Mutating a nanobody against a Lysobacter cyclase

Target, a cyclase from Lysobacter sp. (possibly one domain of it): MHNEYIQVRYRVRDYARWRAVFDDDTVHQRKADVFVRHVLHDEKDPNQITLIAQIKNRAGPVSLSRRKNLDELIEKAGVLRDTVRYRWLGER

Starting binder, a 116-residue nanobody: QVQLQESGGGLVQAGGSLRLSCAASGNIDSIGRMGWYRQAPGKEREFVAGISFLSIRYADSVKGRFTISRDNAKNTVYLQMNSLKPEDTAVYYCAARDLILERDYWGQGTQVTVSS

Here is the predicted structure of the unmutated complex.
Amino acid sequence: MHNEYIQVRYRVRDYARWRAVFDDDTVHQRKADVFVRHVLHDEKDPNQITLIAQIKNRAGPVSLSRRKNLDELIEKAGVLRDTVRYRWLGER
Amino acid sequence: QVQLQESGGGLVQAGGSLRLSCAASGNIDSIGRMGWYRQAPGKEREFVAGISFLSIRYADSVKGRFTISRDNAKNTVYLQMNSLKPEDTAVYYCAARDLILERDYWGQGTQVTVSS
């Protein structure tokens, strides 16, 4: 049995503001079977975020990306949208 | 069975503005990437702008002049094109990707013509 993951990386304008919005969104992530296991920041740039989340399948993250209020959440959190990268990951 | 309906093309003078729209319908729950490409006569199709998850990307030639946005409630993406130049003349195509099936869908294209 192999677990699936998504890695999401991006830069934020302000970590504390981003973290508050991120923490408030946790219930919606869990409802979509997205379980954030690591919240990391670059050692030299605390506003460069890396998230590693365990997922049931790709439908969870895709459904979160289709939320009606997603763009409002991104703006509230201060995510720099041209910096966002994601990768689907598997466990060996 | 994803359909993409484009609108907003037309003729405009250099320096003018246009707003393109692309509405997605059908089995869209797995659509996670939408964007715009363009093709001028005798040239290859080129990327213009796109949204995938949180990510937004622009071709260097349009940065600062074009803005992509989306309305998830309407399943629609927009391309606001400002400061248009004759070089922007092309057929603009909406594209979408189903991120689960890994399948691409294309609109019919809409003509944008920028006169000098």

The site combines the target's helical residues, including Arg58, Val62, Ser65, Arg66, Asp71 and Arg81, with strand residues such as Tyr86 and Trp88 and loop residues such as Val84. The nanobody meets it with all three binding loops (CDR1 to CDR3) and part of its framework. Numbering is sequential along each chain and follows no antibody scheme.

All structures and effects on binding here come from computation, not experiment. Each variant is one nanobody mutation made in the best design so far, the incumbent, and is compared with it.

What does p.Leu54Val do in CDR2?

Result: The variant is inferior by the score and is dropped. Leucine lies against the target's Tyr10, Leu70, Ile74 and Val84. Valine keeps the backbone hydrogen bond to Arg81 and most of that packing but loses Tyr10, suggesting that it is too short to fill this hydrophobic patch.

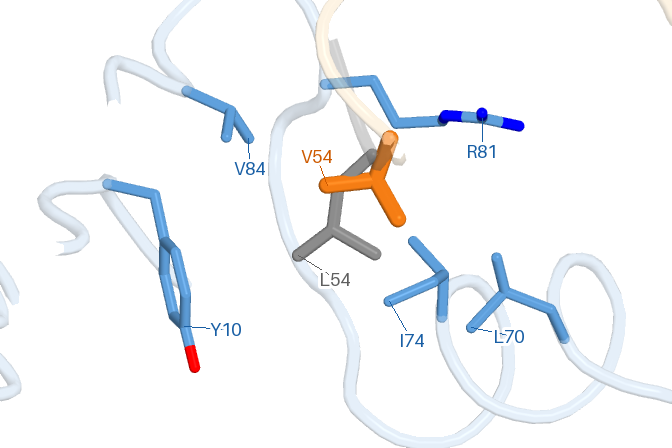
Close-up of p.Leu54Val, with the old side chain gray, the new one orange and the target's Tyr10, Leu70, Ile74, Arg81 and Val84 blue. Throughout, dashed lines are the polar contacts of just the one model drawn; the text counts only contacts that most of the models share.

How does p.Ile100Tyr fare in CDR3?

Result: Predicted affinity decreases sharply, so isoleucine stays. Isoleucine touches the target's Arg58 and Ala59, whereas tyrosine touches Asn57 and Ala59. Farther away, the binder's Leu54 leaves the target's Tyr10, and the binder's Arg70 loses its salt bridge to Asp71 while gaining a hydrogen bond to the Ser65 backbone. The bulky ring may shift the whole nanobody.

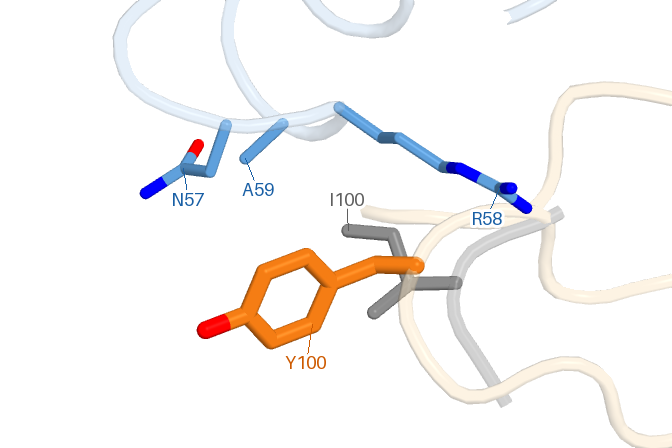
The p.Ile100Tyr mutation beside the target's Asn57, Arg58 and Ala59.

What follows from p.Gly32Arg in CDR1?

Result: It is predicted to impair binding severely and is discarded. Glycine only grazes the target's Ser65, and with arginine the complex cannot be modelled reliably. A long, charged side chain may be hard to accommodate near the target's uncharged Val62, Tyr86 and Trp88, though there are no dependable contacts to confirm this.

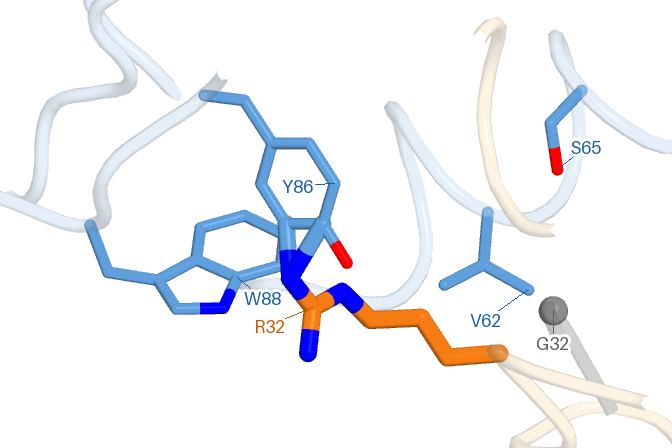
Position 32 in p.Gly32Arg, shown with the target's Val62, Ser65, Tyr86 and Trp88.

What is the effect of p.Ser55Ala in CDR2?

Result: It is predicted to improve binding, and this variant becomes the incumbent. Serine rests against the target's Val84 and hydrogen-bonds to its backbone. Alanine gives up the bond but keeps the packing, while the binder's Phe53 gains a backbone hydrogen bond to the target's Arg81. The benefit may come from the loop settling differently in this design.

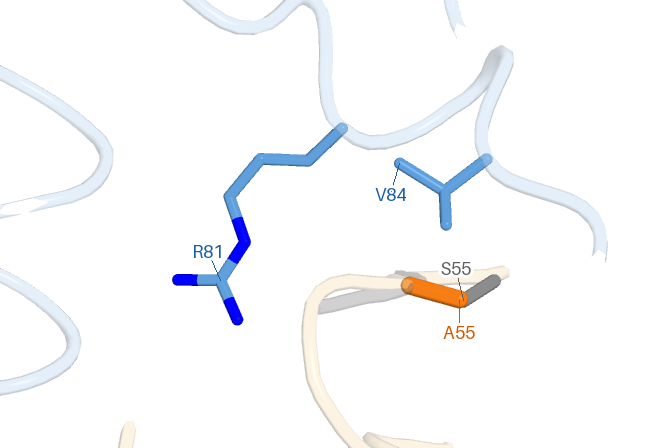
The p.Ser55Ala mutation next to the target's Arg81 and Val84.

Does p.Arg33Gly in CDR1 change anything?

Result: Predicted affinity increases, and Gly33 joins Ala55 in the incumbent. Arginine only brushes the target's Tyr86, glycine makes no lasting contact, and the binder's Leu54 loses touch with the target's Leu70. These contacts do not explain the gain. Removing a positive charge near an arginine-rich site could help, as could a more flexible loop.

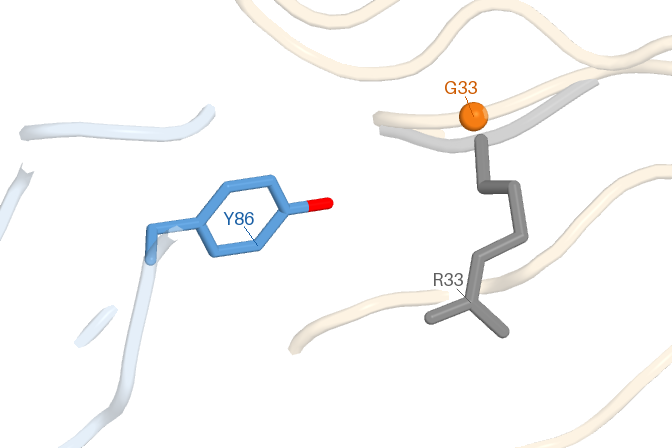
The p.Arg33Gly mutation with the target's Tyr86.

How does p.Ser30Asp in CDR1 compare?

Result: This mutation is expected to hurt and is not kept. Serine and aspartate both skim the target's Val62, and the binder's Leu54 regains the target's Leu70, so no lost contact accounts for the outcome. One possibility is that a charge with no partner is costly beside a nonpolar residue.

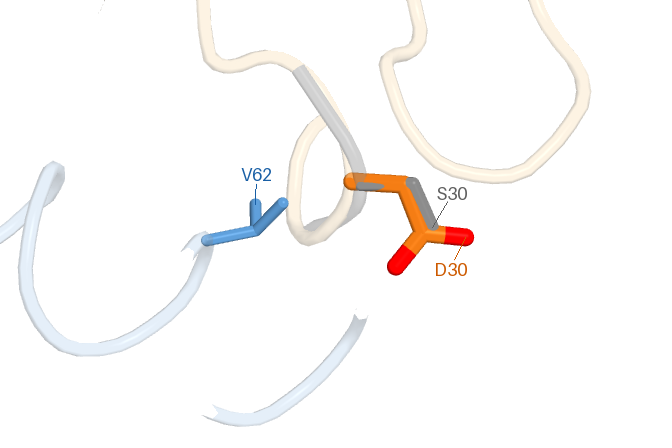
The p.Ser30Asp mutation near the target's Val62.

What happens with p.Ile51Tyr in CDR2?

Result: Predicted affinity is essentially unchanged, and the incumbent stands. Isoleucine is in marginal contact with the target's Asp71 and Arg81, while tyrosine leans on Asp71. The binder's Phe53 trades the target's Val62 and Trp88 for Ile6 and Val8, its Leu54 gains Ser65, and its Ile28 loses packing against Arg66. The gains and losses appear to cancel.

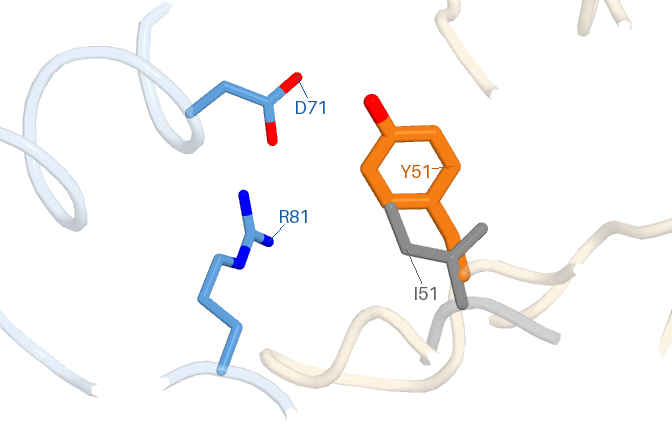
The p.Ile51Tyr mutation alongside the target's Asp71 and Arg81.

What does p.Ile31Thr do in CDR1?

Result: The score rates it inferior, so Ile31 remains. Either residue hydrogen-bonds through its backbone to the target's Arg66. With threonine, the binder's Ser52 gains contact with the target's Tyr86, but the binder's Arg70 loses both its packing and its salt bridge with Asp71. Isoleucine may help indirectly, by holding the loop in shape.

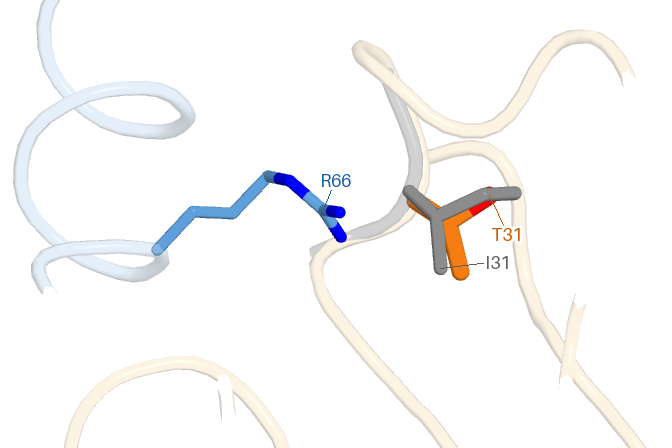
The p.Ile31Thr mutation and the target's Arg66.

How does p.Ile100Val play out in CDR3?

Result: It is predicted to be harmless but no better, and is not adopted. In the incumbent, isoleucine sits against the target's Ala59. Valine sits against Arg58 instead, and the binder's Leu54 recovers the target's Leu70. Taken with the tyrosine variant, this suggests that a compact aliphatic side chain suits the position.

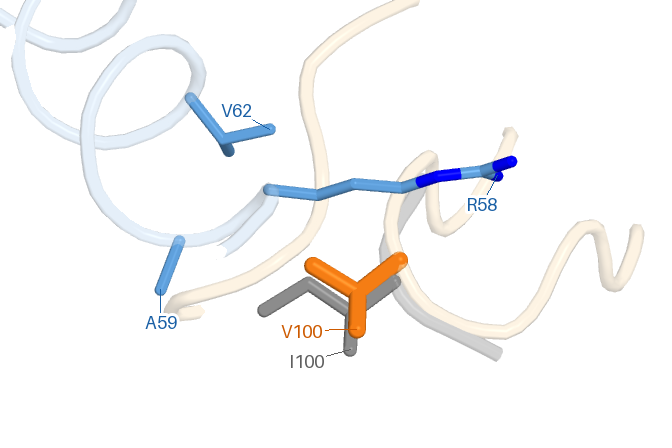
The p.Ile100Val mutation with the target's Arg58, Ala59 and Val62.

What comes of p.Gly32Phe in CDR1?

Result: It is expected to help, and the incumbent now carries Phe32, Gly33 and Ala55. Where glycine scarcely reaches the target's Val62 and Ser65, the ring nestles among Pro61, Val62, Ser65, Tyr86 and Trp88. The binder's Phe53 exchanges Val62 and Trp88 for the target's Leu64 and Leu70, and the binder's Ser52 gains a backbone hydrogen bond to Tyr86. Phenylalanine appears to fill a largely nonpolar hollow between helix and strand without the charge that arginine brought.

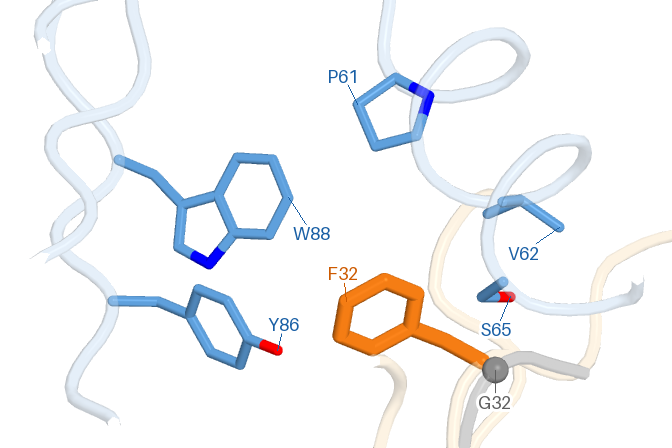
The p.Gly32Phe mutation among the target's Pro61, Val62, Ser65, Tyr86 and Trp88.

What about p.Phe32Trp at the same position?

Result: The two designs are about level by the score, and Phe32 stays. Tryptophan meets the same target residues as phenylalanine: Pro61, Val62, Ser65, Tyr86 and Trp88. The hollow seems to accept a larger ring, but the extra bulk finds no new partner.

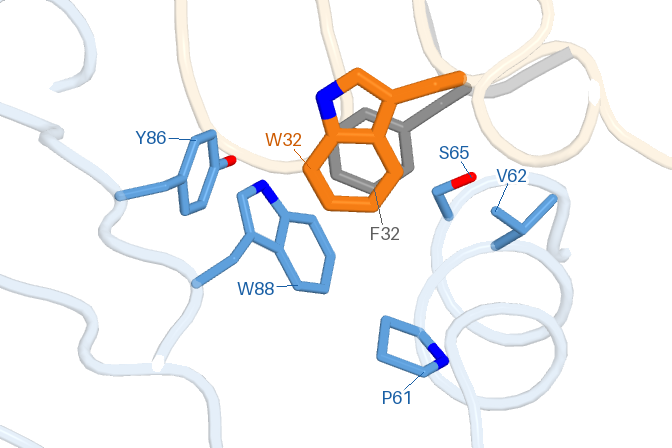
The p.Phe32Trp mutation amid the target's Pro61, Val62, Ser65, Tyr86 and Trp88.

Does p.Ile51Leu in CDR2 make a difference?

Result: No real change in binding is predicted, so Ile51 is retained. Isoleucine grazes the target's Asp71 and Arg81, and leucine grazes only Arg81. Since tyrosine was also neutral here, the interface probably depends little on this side chain.

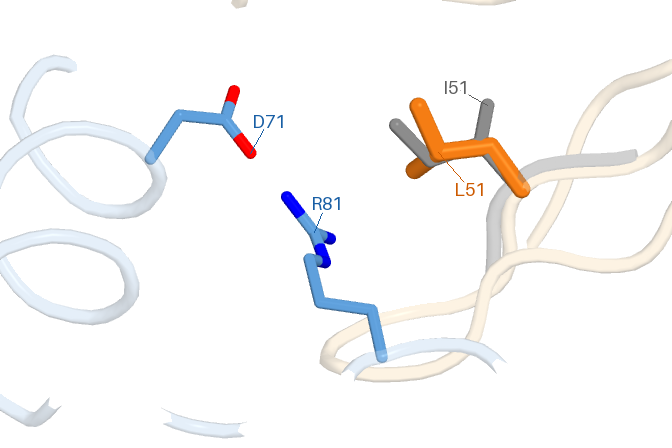
The p.Ile51Leu mutation near the target's Asp71 and Arg81.

How does p.Phe53Trp perform in CDR2?

Result: Predicted affinity holds steady, and the incumbent is unchanged. Phenylalanine contacts the target's Leu64, Ser65, Leu70 and Tyr86. Tryptophan gives up Leu70 and reaches Ile6, Val8 and Pro61, keeping the backbone hydrogen bond to Arg81. Touching more of the target does not in itself improve the prediction.

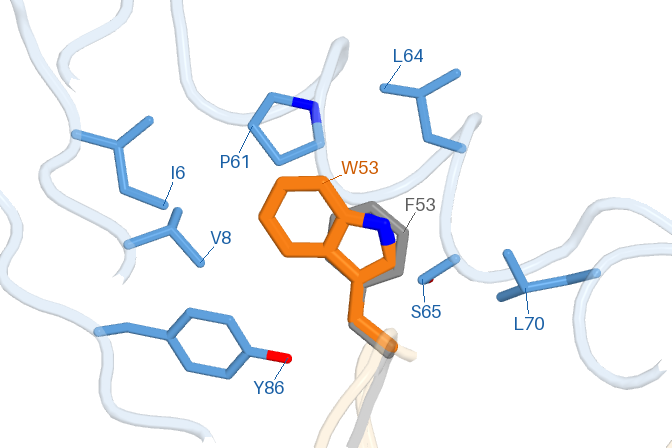
The p.Phe53Trp mutation with the target's Ile6, Val8, Pro61, Leu64, Ser65, Leu70 and Tyr86.

What is the effect of p.Ile56Val in CDR2?

Result: It is expected neither to help nor to hurt, and is set aside. Both residues lie against the target's Arg81 and form a backbone-to-backbone hydrogen bond with it. Valine preserves isoleucine's branching next to the backbone, and the missing carbon seems dispensable.

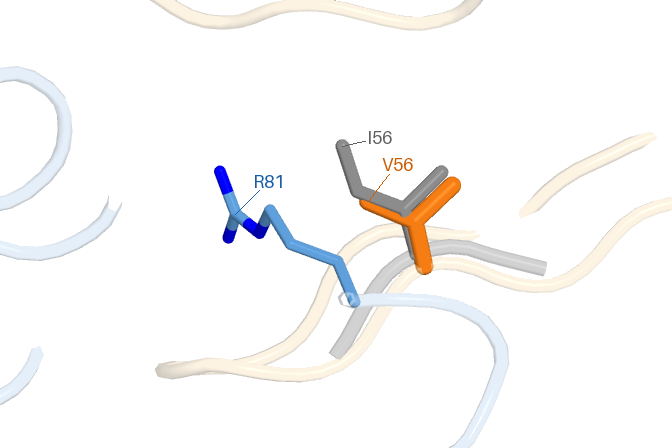
The p.Ile56Val mutation beside the target's Arg81.

How does p.Phe53Tyr in CDR2 compare?

Result: The variant is roughly equal by the score, so Phe53 stays. Tyrosine keeps phenylalanine's packing against the target's Leu64, Ser65, Leu70 and Tyr86 and the backbone bond to Arg81, although the binder's Ile100 loses the target's Arg58. The hydroxyl adds no hydrogen bond, and all three aromatic residues appear to serve here.

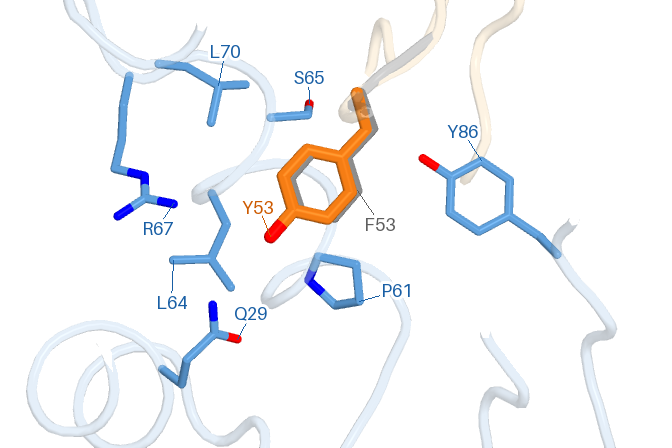
The p.Phe53Tyr mutation shown with target residues including Leu64, Ser65, Leu70 and Tyr86.

What happens with p.Ala55Gly in CDR2?

Result: It is predicted to be very harmful and is rejected. Alanine by now fits against the target's Val84 and Tyr86, but the glycine variant yields no trustworthy model of the complex. Having no side chain may remove that packing and leave the loop too flexible.

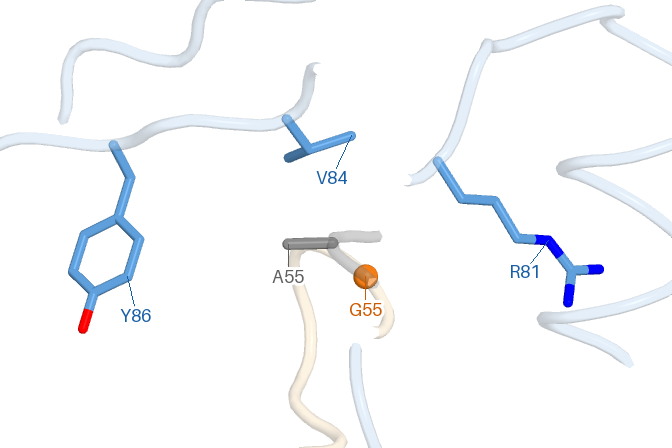
Position 55 in p.Ala55Gly, with the target's Arg81, Val84 and Tyr86.

What does the reversion p.Ala55Ser do?

Result: Predicted affinity hardly moves, and Ala55 is kept. Serine retains alanine's contact with the target's Val84 and replaces the packing against Tyr86 with a backbone hydrogen bond to it. Alanine's earlier advantage does not reappear now that Phe32 and Gly33 are present, so it seems to depend on the surrounding sequence. Either small side chain serves in this design.

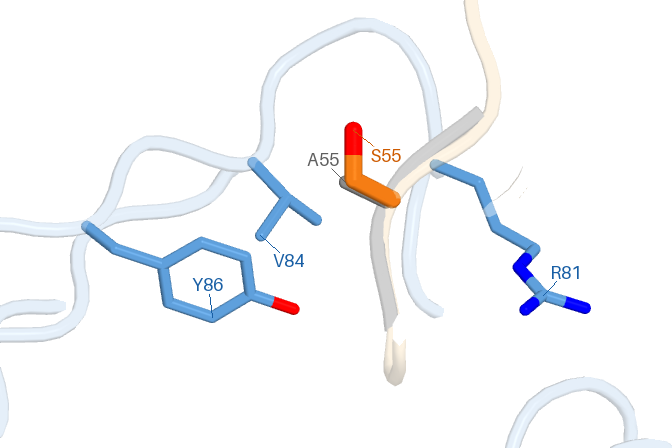
The p.Ala55Ser mutation next to the target's Arg81, Val84 and Tyr86.

How does p.Phe32Tyr fare in CDR1?

Result: It is predicted to impair binding and is not carried forward. Tyrosine loses phenylalanine's contacts with the target's Pro61, Tyr86 and Trp88 and only brushes Val62 and Ser65. The binder's Ser52 also loses its backbone bond to Tyr86. Because the larger tryptophan fits, size alone is an unlikely cause. The hollow may be unable to accept a hydroxyl at the ring's tip.

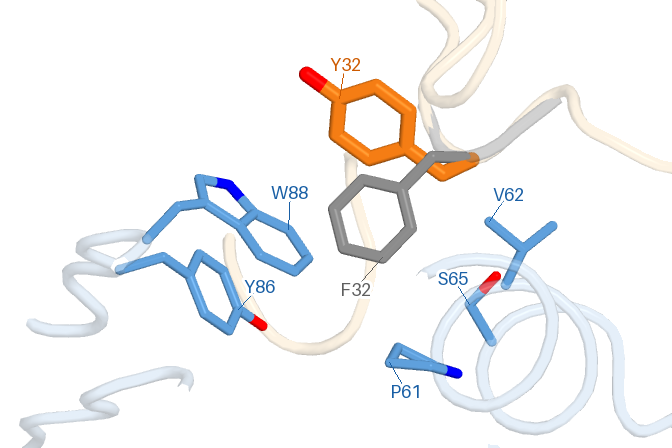
The p.Phe32Tyr mutation with the target's Pro61, Val62, Ser65, Tyr86 and Trp88.

What follows from p.Ile31Trp in CDR1?

Result: The variant is far inferior by the score, and Ile31 stays. Isoleucine makes a backbone hydrogen bond to the target's Arg66, whereas with tryptophan no reliable binding arrangement emerges. The large ring may crowd the target's helix or distort the loop. As threonine also did worse, this position may need a medium-sized hydrophobic residue.

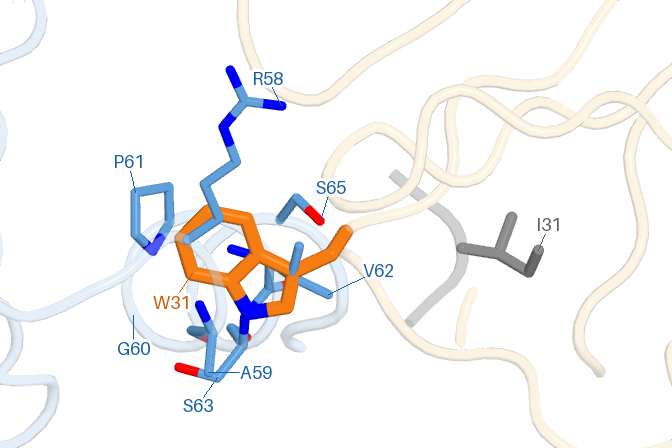
The p.Ile31Trp variant laid onto the incumbent's pose, beside target residues including Arg58, Pro61, Val62 and Ser65.

The best design overall is p.Gly32Phe + p.Arg33Gly + p.Ser55Ala. It is far superior to the start by the score, and its interface is modelled with confidence.

Final sequence: QVQLQESGGGLVQAGGSLRLSCAASGNIDSIFGMGWYRQAPGKEREFVAGISFLAIRYADSVKGRFTISRDNAKNTVYLQMNSLKPEDTAVYYCAARDLILERDYWGQGTQVTVSS

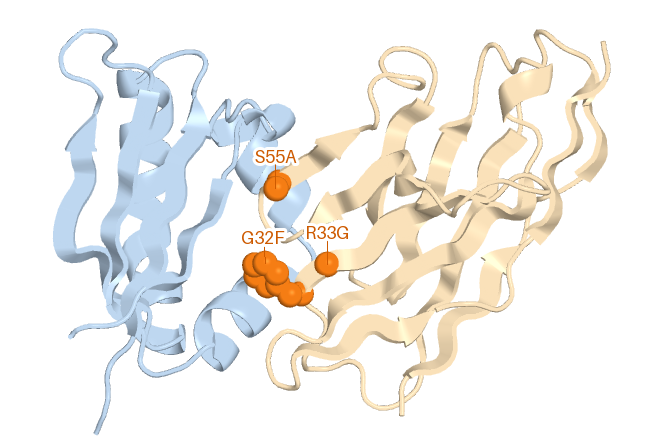
The whole final complex, with the target pale blue, the binder pale orange and the side chains that differ from the start as orange spheres.

For this target, the predictions favor a hydrophobic center built from CDR1 and CDR2. Binder position 32 wants phenylalanine or tryptophan against the target's Pro61, Val62, Tyr86 and Trp88, and position 53 accepts phenylalanine, tyrosine or tryptophan. Leucine at 54 reaches the target's Tyr10, Ile74 and Val84, while alanine or serine suits 55. Isoleucine is preferred at 31, glycine over arginine at 33, and isoleucine or valine at 100. Positions 51 and 56 tolerate the substitutions tried.

Around that center, the modelled interface has backbone hydrogen bonds from CDR1 to the target's Arg66 and from CDR2 to its Arg81 and Tyr86. The binder's Asn72 and Asn75 add hydrogen bonds, its Arg70 pairs with the target's Asp71, and its Glu102 pairs with the target's Arg58, though these four binder residues were never mutated.

The predictions argue against aspartate at binder position 30, threonine at 31, tyrosine at 32 and valine at 54, and most strongly against tryptophan at 31, arginine at 32, glycine at 55 and tyrosine at 100.